Researcher: The target is a bacterial ureidoglycolate hydrolase: MRTIKAQKLTAEAFSKYGAFYNLVEPAGNALGSFFNDKVALPVSGNVPVTFSSLVTEKADKMIVNSAEYHNYTGEGILPLDGDVVIHVAPPTKDPVPELTEAFVVPKGTVVKLNTGVWHLGPMPVEEDVVHVLIVLPERVYANDCYVVDYPEEDWIEIEL

The starting binder is a nanobody: EVQLAESGGGLVEPGGSLRLSCAASGRLFRLLAYGWGRQAPGKQRELVATILADGTTTYVDSVKGRFTISRDNAKNTVYLQMNSLKPEDTAVYYCNAFNQYRPPLQLLSWGQGTQVTVSS

Predicted complex (target, then binder):
Amino acid sequence: MRTIKAQKLTAEAFSKYGAFYNLVEPAGNALGSFFNDKVALPVSGNVPVTFSSLVTEKADKMIVNSAEYHNYTGEGILPLDGDVVIHVAPPTKDPVPELTEAFVVPKGTVVKLNTGVWHLGPMPVEEDVVHVLIVLPERVYANDCYVVDYPEEDWIEIEL
Amino acid sequence: EVQLAESGGGLVEPGGSLRLSCAASGRLFRLLAYGWGRQAPGKQRELVATILADGTTTYVDSVKGRFTISRDNAKNTVYLQMNSLKPEDTAVYYCNAFNQYRPPLQLLSWGQGTQVTVSS
Repeated sequence: MRTIKAQKLTAEAFSKYGAFYNLVEPAGNALGSFFNDKVALPVSGNVPVTFSSLVTEKADKMIVNSAEYHNYTGEGILPLDGDVVIHVAPPTKDPVPELTEAFVVPKGTVVKLNTGVWHLGPMPVEEDVVHVLIVLPERVYANDCYVVDYPEEDWIEIEL
Repeated sequence: EVQLAESGGGLVEPGGSLRLSCAASGRLFRLLAYGWGRQAPGKQRELVATILADGTTTYVDSVKGRFTISRDNAKNTVYLQMNSLKPEDTAVYYCNAFNQYRPPLQLLSWGQGTQVTVSS
């Protein structure tokens, strides 16, 4: 099984997949106490954007066995009570597991995934259970979620 | 972490039945999905049955109608009832646990396996 290491979120490493921002220790331009417009979620159409809770349990080994993408929206991801790992790959028509990268998303940092980016997670780093805010248009799971399950020969283990 | 312990395997005649059990540990038993995979000698592992947190089940065609996956949330246990067993069902059977995303299942762990042998 191929292995990859989880990376720190940096603009250099992550910019081709999306953006991120530490909401708890904000920096940069602001309107007083309002640190405005740091991460933007692109959404096509006129559908409600929803705020959902994902409850995720720590894996014994972090295995990339599947990935998904969305055609008409980015995705917002905010770990609420522990650090997590996400995995991402470029928005190719067919998935290319060899291009998979993994990133640690700290508690309190919001991530936006660009439209079309192959992804899955979040997976807890240390805590047995982490609660994650997921921001997506209403019912994306029914009408804009495209999933591939990888054959075991293409599985990847993520190491911290 | 989720730890899984399978039991209930053994030797059985064609047409017979076995019930596999999987004791699961972890804080989120009721929110997780589970499955049974099997690996026959010289073959790749295949997931043959799944059960979601809400009780929804899926099966591969080769076992549909003969195998039934179930879960007991009070006992943190997953079962595979195997009826009308055939020699081609001979394999090591593994219990699997998944985080249930929407809709993908992200693999968490699998057990050490239990041998099922169907022969006359």

Modeller: Every structure and every effect on binding here comes from computation, not measurement.

Researcher: What does Pro103Gly do in the binder's CDR3 loop?

Modeller: Predicted affinity increases, and this mutant becomes the parent. Proline rests against target Val147, whereas glycine has no lasting contact. However, binder Arg102 gains salt bridges to target Glu68 and Glu75, and binder Gln44 a hydrogen bond to target Glu153, while binder Arg27 loses its bridge to target Asp128. A more flexible backbone may let the neighbouring arginine reach the acids.

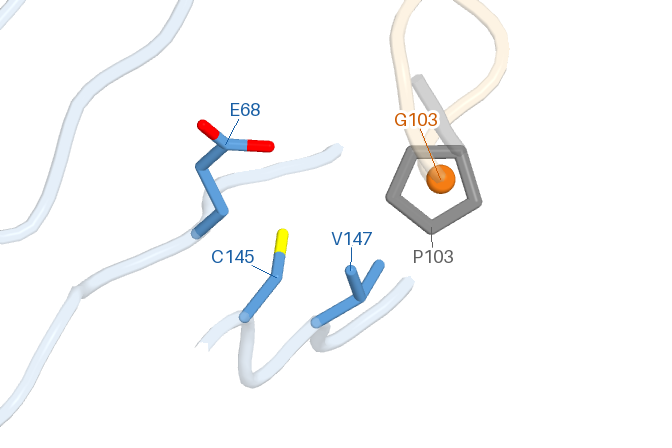
Pro103Gly near target Glu68, Cys145 and Val147, with the old residue gray, the new one orange and the target's residues blue. Here and below, any dashes link polar atoms that lie close in one sampled model; only those that persist from model to model count as bonds in the text.

Researcher: What about Arg102Trp + Leu107Gln, both in CDR3?

Modeller: That mutant is predicted to bind far more weakly. Tryptophan hydrogen-bonds to target Glu68 and touches Tyr141 and Cys145, but cannot form arginine's salt bridges. Gln107 gives up leucine's contact with target Trp155 and the backbone hydrogen bond to Asn65. Either mutation could be responsible.

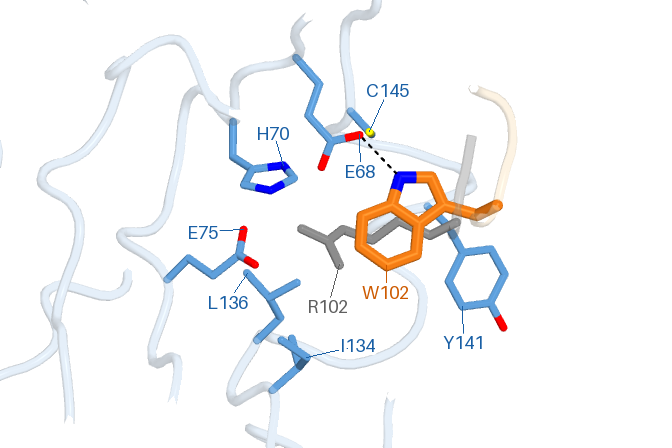
Arg102Trp among target Glu68, Glu75, Tyr141 and Cys145.

Researcher: And Ser109Lys, at the end of CDR3?

Modeller: Predicted affinity is about the same, so the parent stays. Both residues lie against target Asp60, and lysine makes no salt bridge despite the complementary charge.

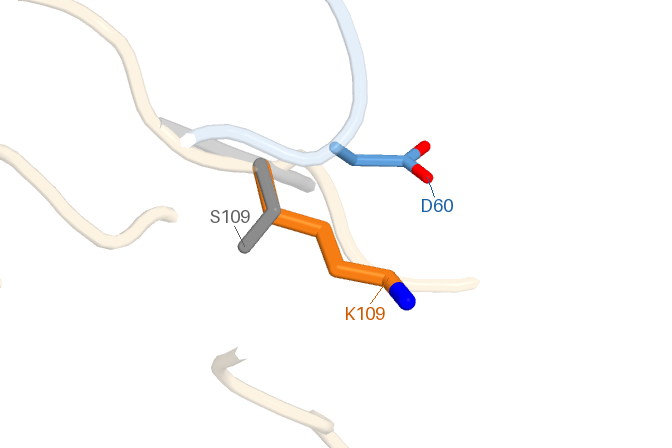
Ser109Lys beside target Asp60.

Researcher: How does Arg27Lys fare in CDR1?

Modeller: It is predicted to be harmless, and is not kept. Arginine's contact with target Val129 gives way to a salt bridge with Asp128, apparently an even trade.

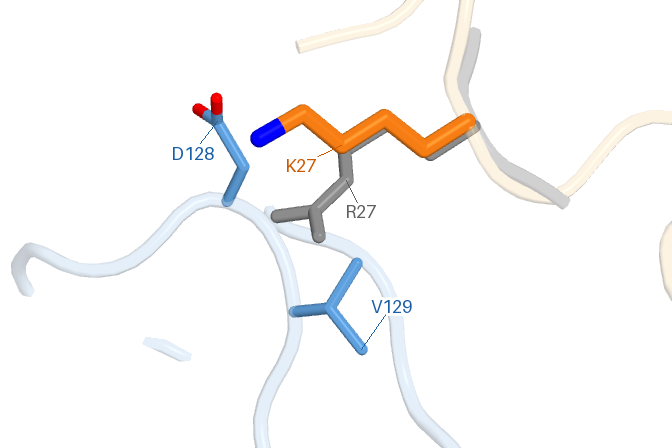
Arg27Lys near target Asp128 and Val129.

Researcher: Back in CDR3, what happens with Asn99Gly?

Modeller: It is expected to hurt badly. Asparagine sits against a target strand, hydrogen-bonding to Thr56 and the backbone of Glu57. The glycine mutant cannot be placed reliably on the target, which suggests that this side chain anchors the loop.

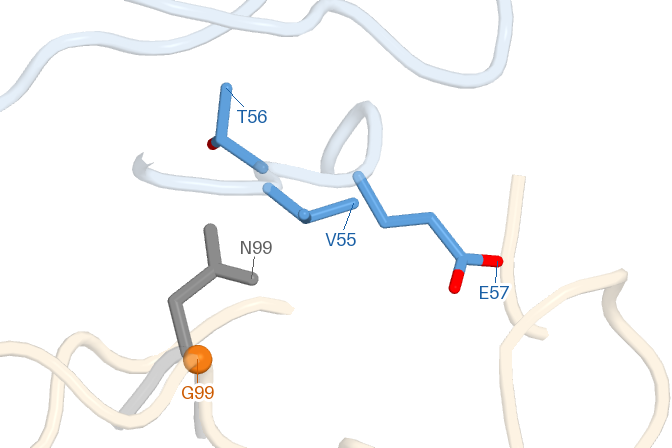
Asn99Gly alongside target Val55, Thr56 and Glu57.

Researcher: What comes of Arg102Tyr + Pro104Ser in that loop?

Modeller: This mutant is predicted to bind more tightly and becomes the parent. Tyrosine forfeits arginine's salt bridges but lies against target Glu68, Leu136, Tyr141 and Cys145. Serine keeps proline's contacts with target Leu120 and Val147 and hydrogen-bonds to Glu68. The ring may suit this partly hydrophobic patch while serine gives the acid a polar partner, but their effects cannot be separated.

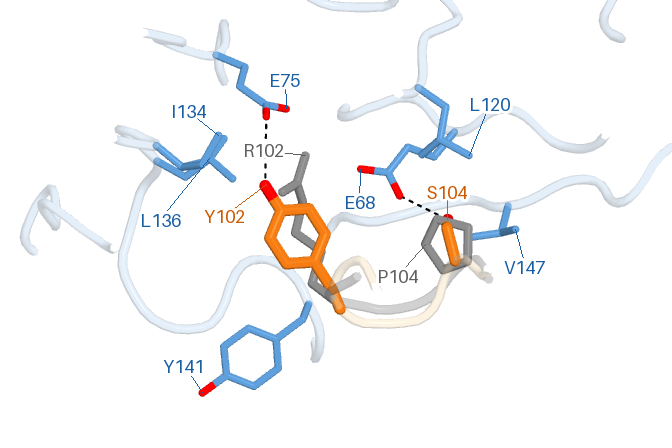
Arg102Tyr + Pro104Ser with target Glu68, Leu120, Leu136, Tyr141 and Val147.

Researcher: From there, what about Tyr102Leu + Leu107Arg?

Modeller: Predicted binding hardly changes, and the parent stands. Leu102 retains tyrosine's contacts except target Cys145. Arg107 leaves target Ile63 but keeps Trp155 and the backbone bond to Asn65. Binder Tyr101 also shifts its hydrogen bonding from target Thr56 and Pro122 to Glu75, so gains and losses may cancel.

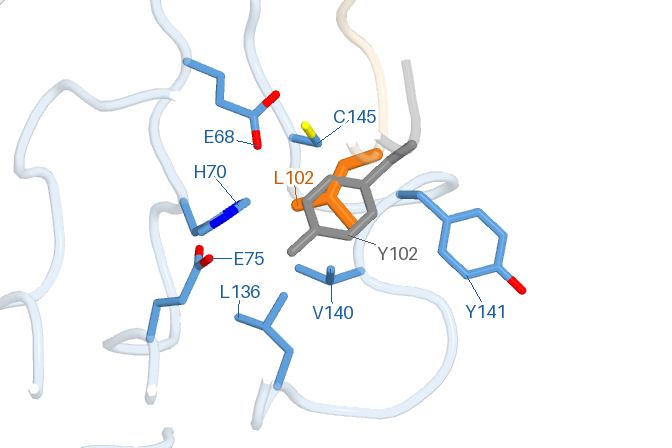
Tyr102Leu near target Glu68, Leu136, Tyr141 and Cys145.

Researcher: And Ser104Ala alone?

Modeller: It is predicted to be neutral, so serine stays. Alanine still touches target Leu120 and Val147 but cannot hydrogen-bond to Glu68. That bond therefore seems dispensable in this parent.

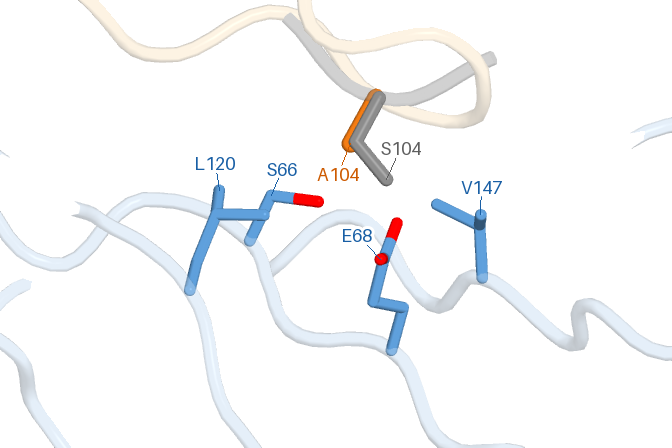
Ser104Ala with target Glu68, Leu120 and Val147.

Researcher: What does Leu108Phe do, further along CDR3?

Modeller: Predicted affinity decreases sharply. Phenylalanine still meets target Glu57 and Ala59, but the backbone-to-backbone hydrogen bond with Asp60 disappears. Binder Tyr101 also loses its bonds to target Thr56 and Pro122. The bulkier ring probably displaces the loop.

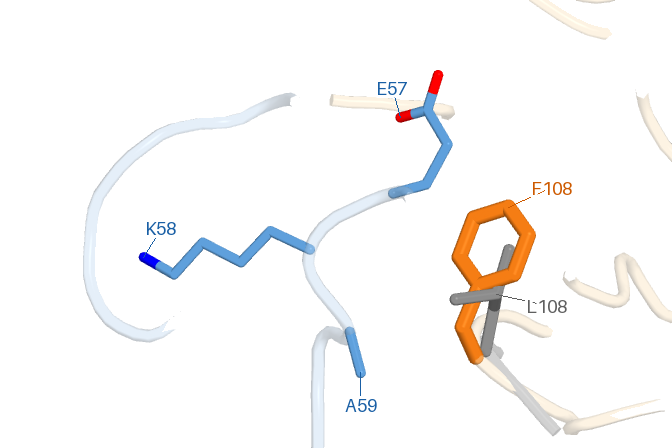
Leu108Phe beside target Glu57, Lys58 and Ala59.

Researcher: How about Asn99Gln + Ser104Arg?

Modeller: The pair is predicted to be very harmful. The longer glutamine bonds to the backbone of target Val55 and Glu57 but loses the hydrogen bond to Thr56. Arginine forms a salt bridge with target Asp149 while giving up serine's contacts with Glu68 and Leu120. Extra length may fit poorly at either position.

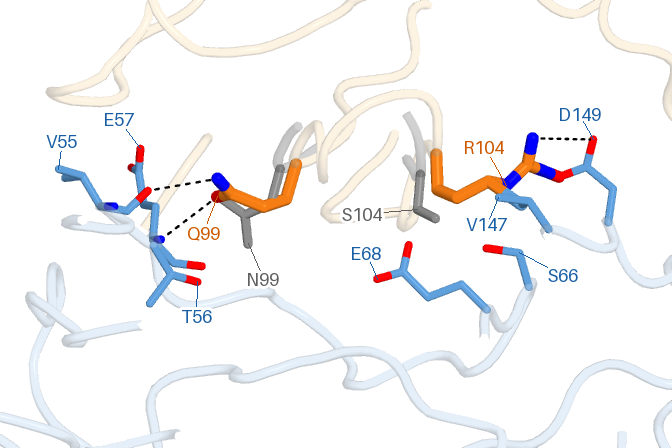
Asn99Gln + Ser104Arg with target Val55, Thr56, Glu57, Glu68 and Asp149.

Researcher: What happens with Tyr101Lys + Leu107His, also in CDR3?

Modeller: Together they are expected to help, and both are carried forward. Tyrosine hydrogen-bonds to target Thr56 and the Pro122 backbone. Lysine instead forms salt bridges with target Glu68 and Glu75, still touching Leu54. Histidine preserves leucine's contacts with target Ile63, Asn65 and Trp155. Returning a positive charge to those acids is a plausible explanation, though neither mutation is tested alone.

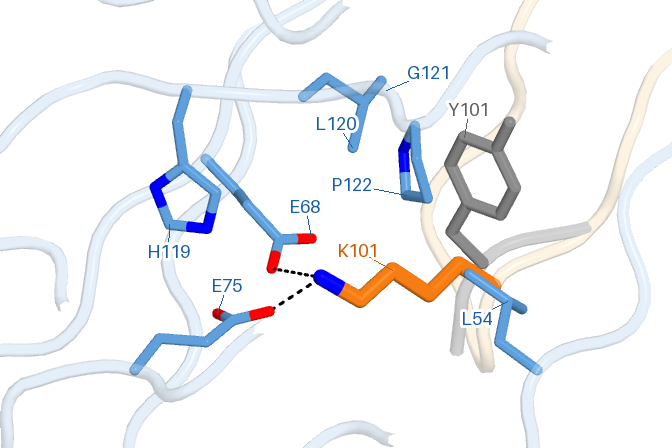
Tyr101Lys among target Leu54, Glu68, Glu75 and Pro122.

Researcher: And Leu32Asn + Ala53Ser, in CDR1 and CDR2?

Modeller: Predicted affinity holds about level, and neither is kept. Asparagine hydrogen-bonds to target Glu57, which leucine only grazes, while binder position 53 has no persistent contact either way. Binder His107 gains a bond to target Asp60 but slips off Trp155.

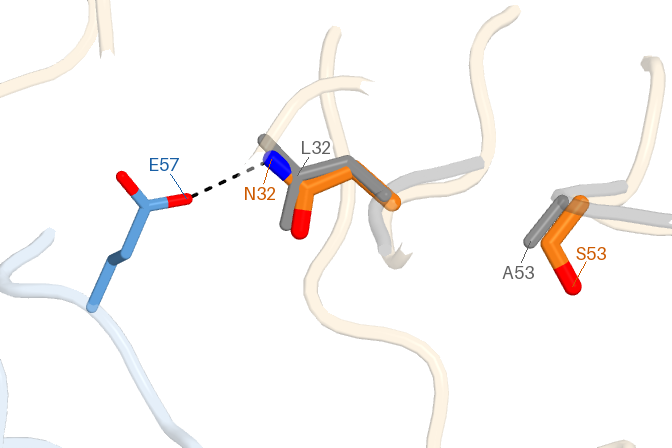
Leu32Asn + Ala53Ser with target Glu57.

Researcher: What about Gly103Pro + Ser109Lys?

Modeller: The mutant is predicted to bind much more weakly, with no dependable bound arrangement. In the parent, Gly103 has no stable contact and Ser109 only brushes target Asp60, so their contacts explain little. Since Ser109Lys is neutral in an earlier parent, proline's rigid backbone is the likelier cause.

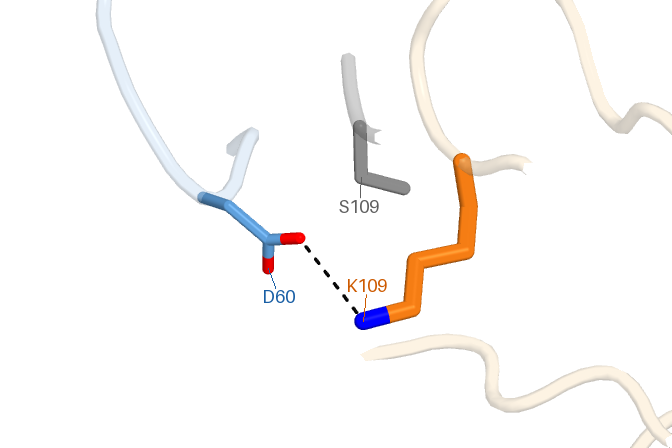
Ser109Lys shown with target Asp60.

Researcher: How does Tyr102Ser + Gln106Asn fare in CDR3?

Modeller: Predicted affinity decreases. Serine only skims target Tyr141, losing tyrosine's contacts with Glu68 and Cys145. Asparagine touches target Leu120 where glutamine meets Met123. Losing the ring's broad surface may matter, although the shorter amide could contribute.

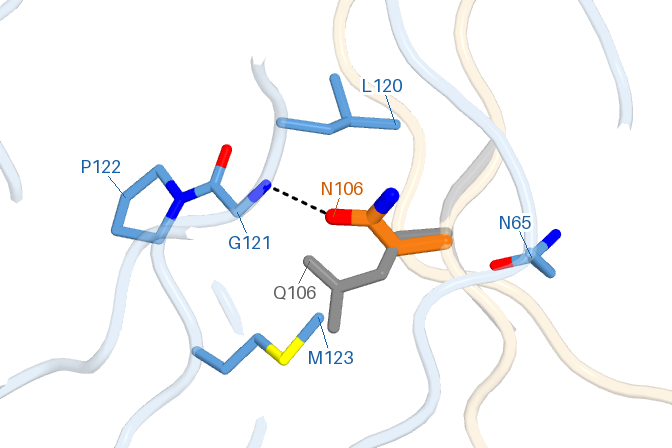
Gln106Asn near target Leu120 and Met123.

Researcher: And Arg27Glu + Asn99Arg?

Modeller: That combination is expected to hurt greatly. Glu27 loses what is only a marginal contact with target Glu57. Arg99 still bonds to target Thr56 but not to the Glu57 backbone, and binder Lys101 leaves target Leu54. A long side chain at position 99 may unsettle CDR3, though the charge reversal at 27 is not ruled out.

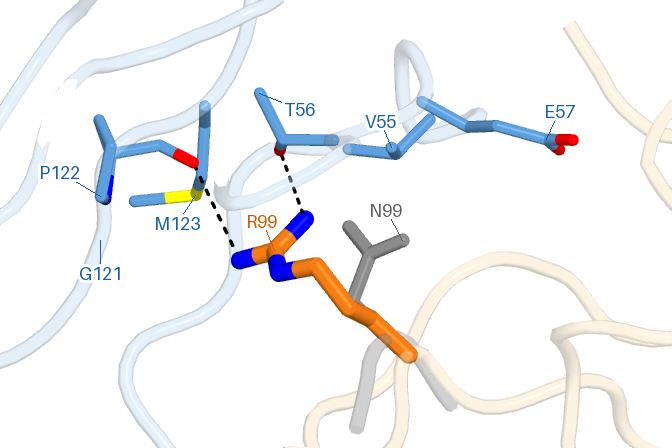
Asn99Arg alongside target Val55, Thr56 and Glu57.

Researcher: What does Lys101Tyr + Tyr102Gly do?

Modeller: This mutant is predicted to bind more weakly. Tyr101 recovers the hydrogen bonds to target Thr56 and Pro122 but sacrifices the salt bridges to Glu68 and Glu75. Gly102 abandons target Glu68, Tyr141 and Cys145. Both losses may count.

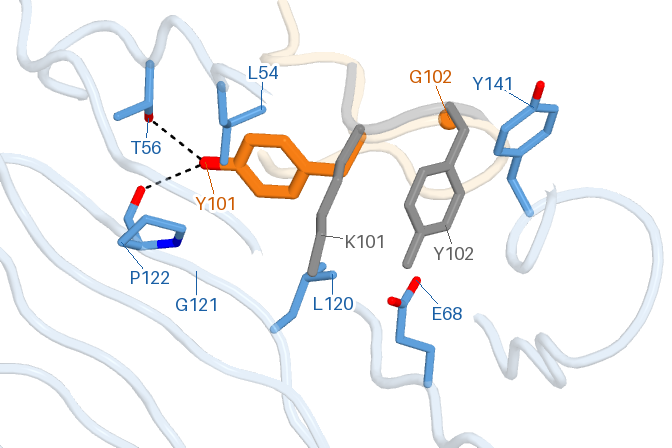
Lys101Tyr + Tyr102Gly with target Thr56, Glu68, Pro122 and Tyr141.

Researcher: What about Arg27Leu + Leu105Asp, in CDR1 and CDR3?

Modeller: Predicted affinity falls steeply, and no trustworthy complex emerges. In the parent, Arg27 scarcely reaches target Glu57, and Leu105 bonds to target Asn65 through its backbone, so the contacts leave the drop unexplained. Aspartate's charge might be unwelcome near this acidic surface.

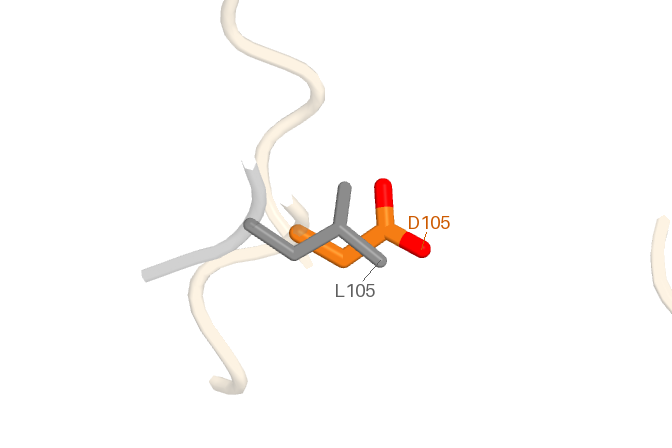
Leu105Asp, with no target residue near enough to be drawn.

Researcher: And Leu28His + Asn99Tyr, in the same loops?

Modeller: They are predicted to be strongly harmful together. Leu28 nestles against target Val55, Glu57 and Val129, whereas histidine makes only glancing contact. Tyr99 bonds to the backbone of target Gly121 and Pro122 instead of to Thr56 and Glu57. Losing either the hydrophobic contact or the hold on the strand could explain it.

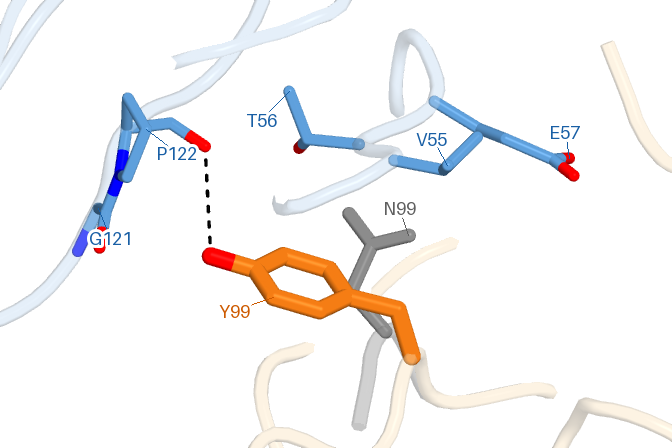
Asn99Tyr with target Thr56, Glu57, Gly121 and Pro122.

Researcher: Which design is best overall?

Modeller: The one carrying Tyr101Lys + Arg102Tyr + Pro103Gly + Pro104Ser + Leu107His. It is predicted to bind far more tightly than the starting nanobody, and its interface is modelled with confidence.

Its sequence is: EVQLAESGGGLVEPGGSLRLSCAASGRLFRLLAYGWGRQAPGKQRELVATILADGTTTYVDSVKGRFTISRDNAKNTVYLQMNSLKPEDTAVYYCNAFNQKYGSLQHLSWGQGTQVTVSS

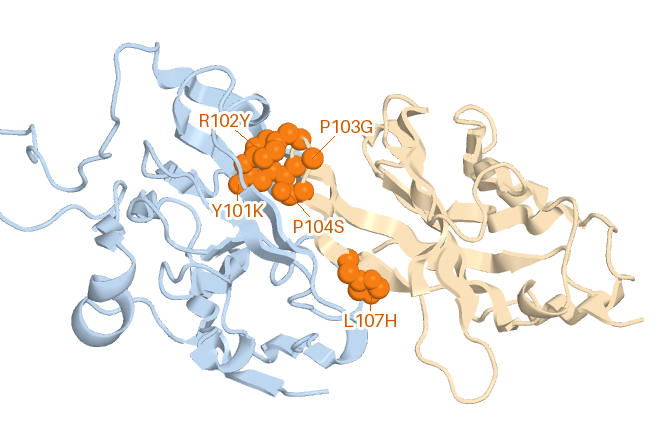
The final complex, with the target pale blue, the binder pale orange and the side chains that differ from the start as orange spheres.

Researcher: So what does this target want from a binder?

Modeller: The predictions favor an interface carried mainly by CDR3. Binder Asn99 holds target Thr56 and the Glu57 backbone, and every mutant replacing it fares far worse. Target Glu68 and Glu75 appear to welcome a positive side chain, supplied by binder Lys101 in the best design. Next to it, the binder does well with tyrosine or leucine at 102 against target Tyr141, glycine at 103, and a small serine or alanine at 104.

Binder position 107 accepts leucine, histidine or arginine in the combinations seen, all retaining target Trp155 and the backbone bond to Asn65. Binder Leu108 allows backbone pairing with target Asp60, and Leu28 in CDR1 covers target Val55 and Val129.

The predictions argue against replacing binder Asn99, restoring proline at 103 or putting phenylalanine at 108. Less certainly, because the mutations come in pairs, they disfavor histidine at 28, tryptophan or a tiny residue at 102, arginine at 104, aspartate at 105 and glutamine at 107.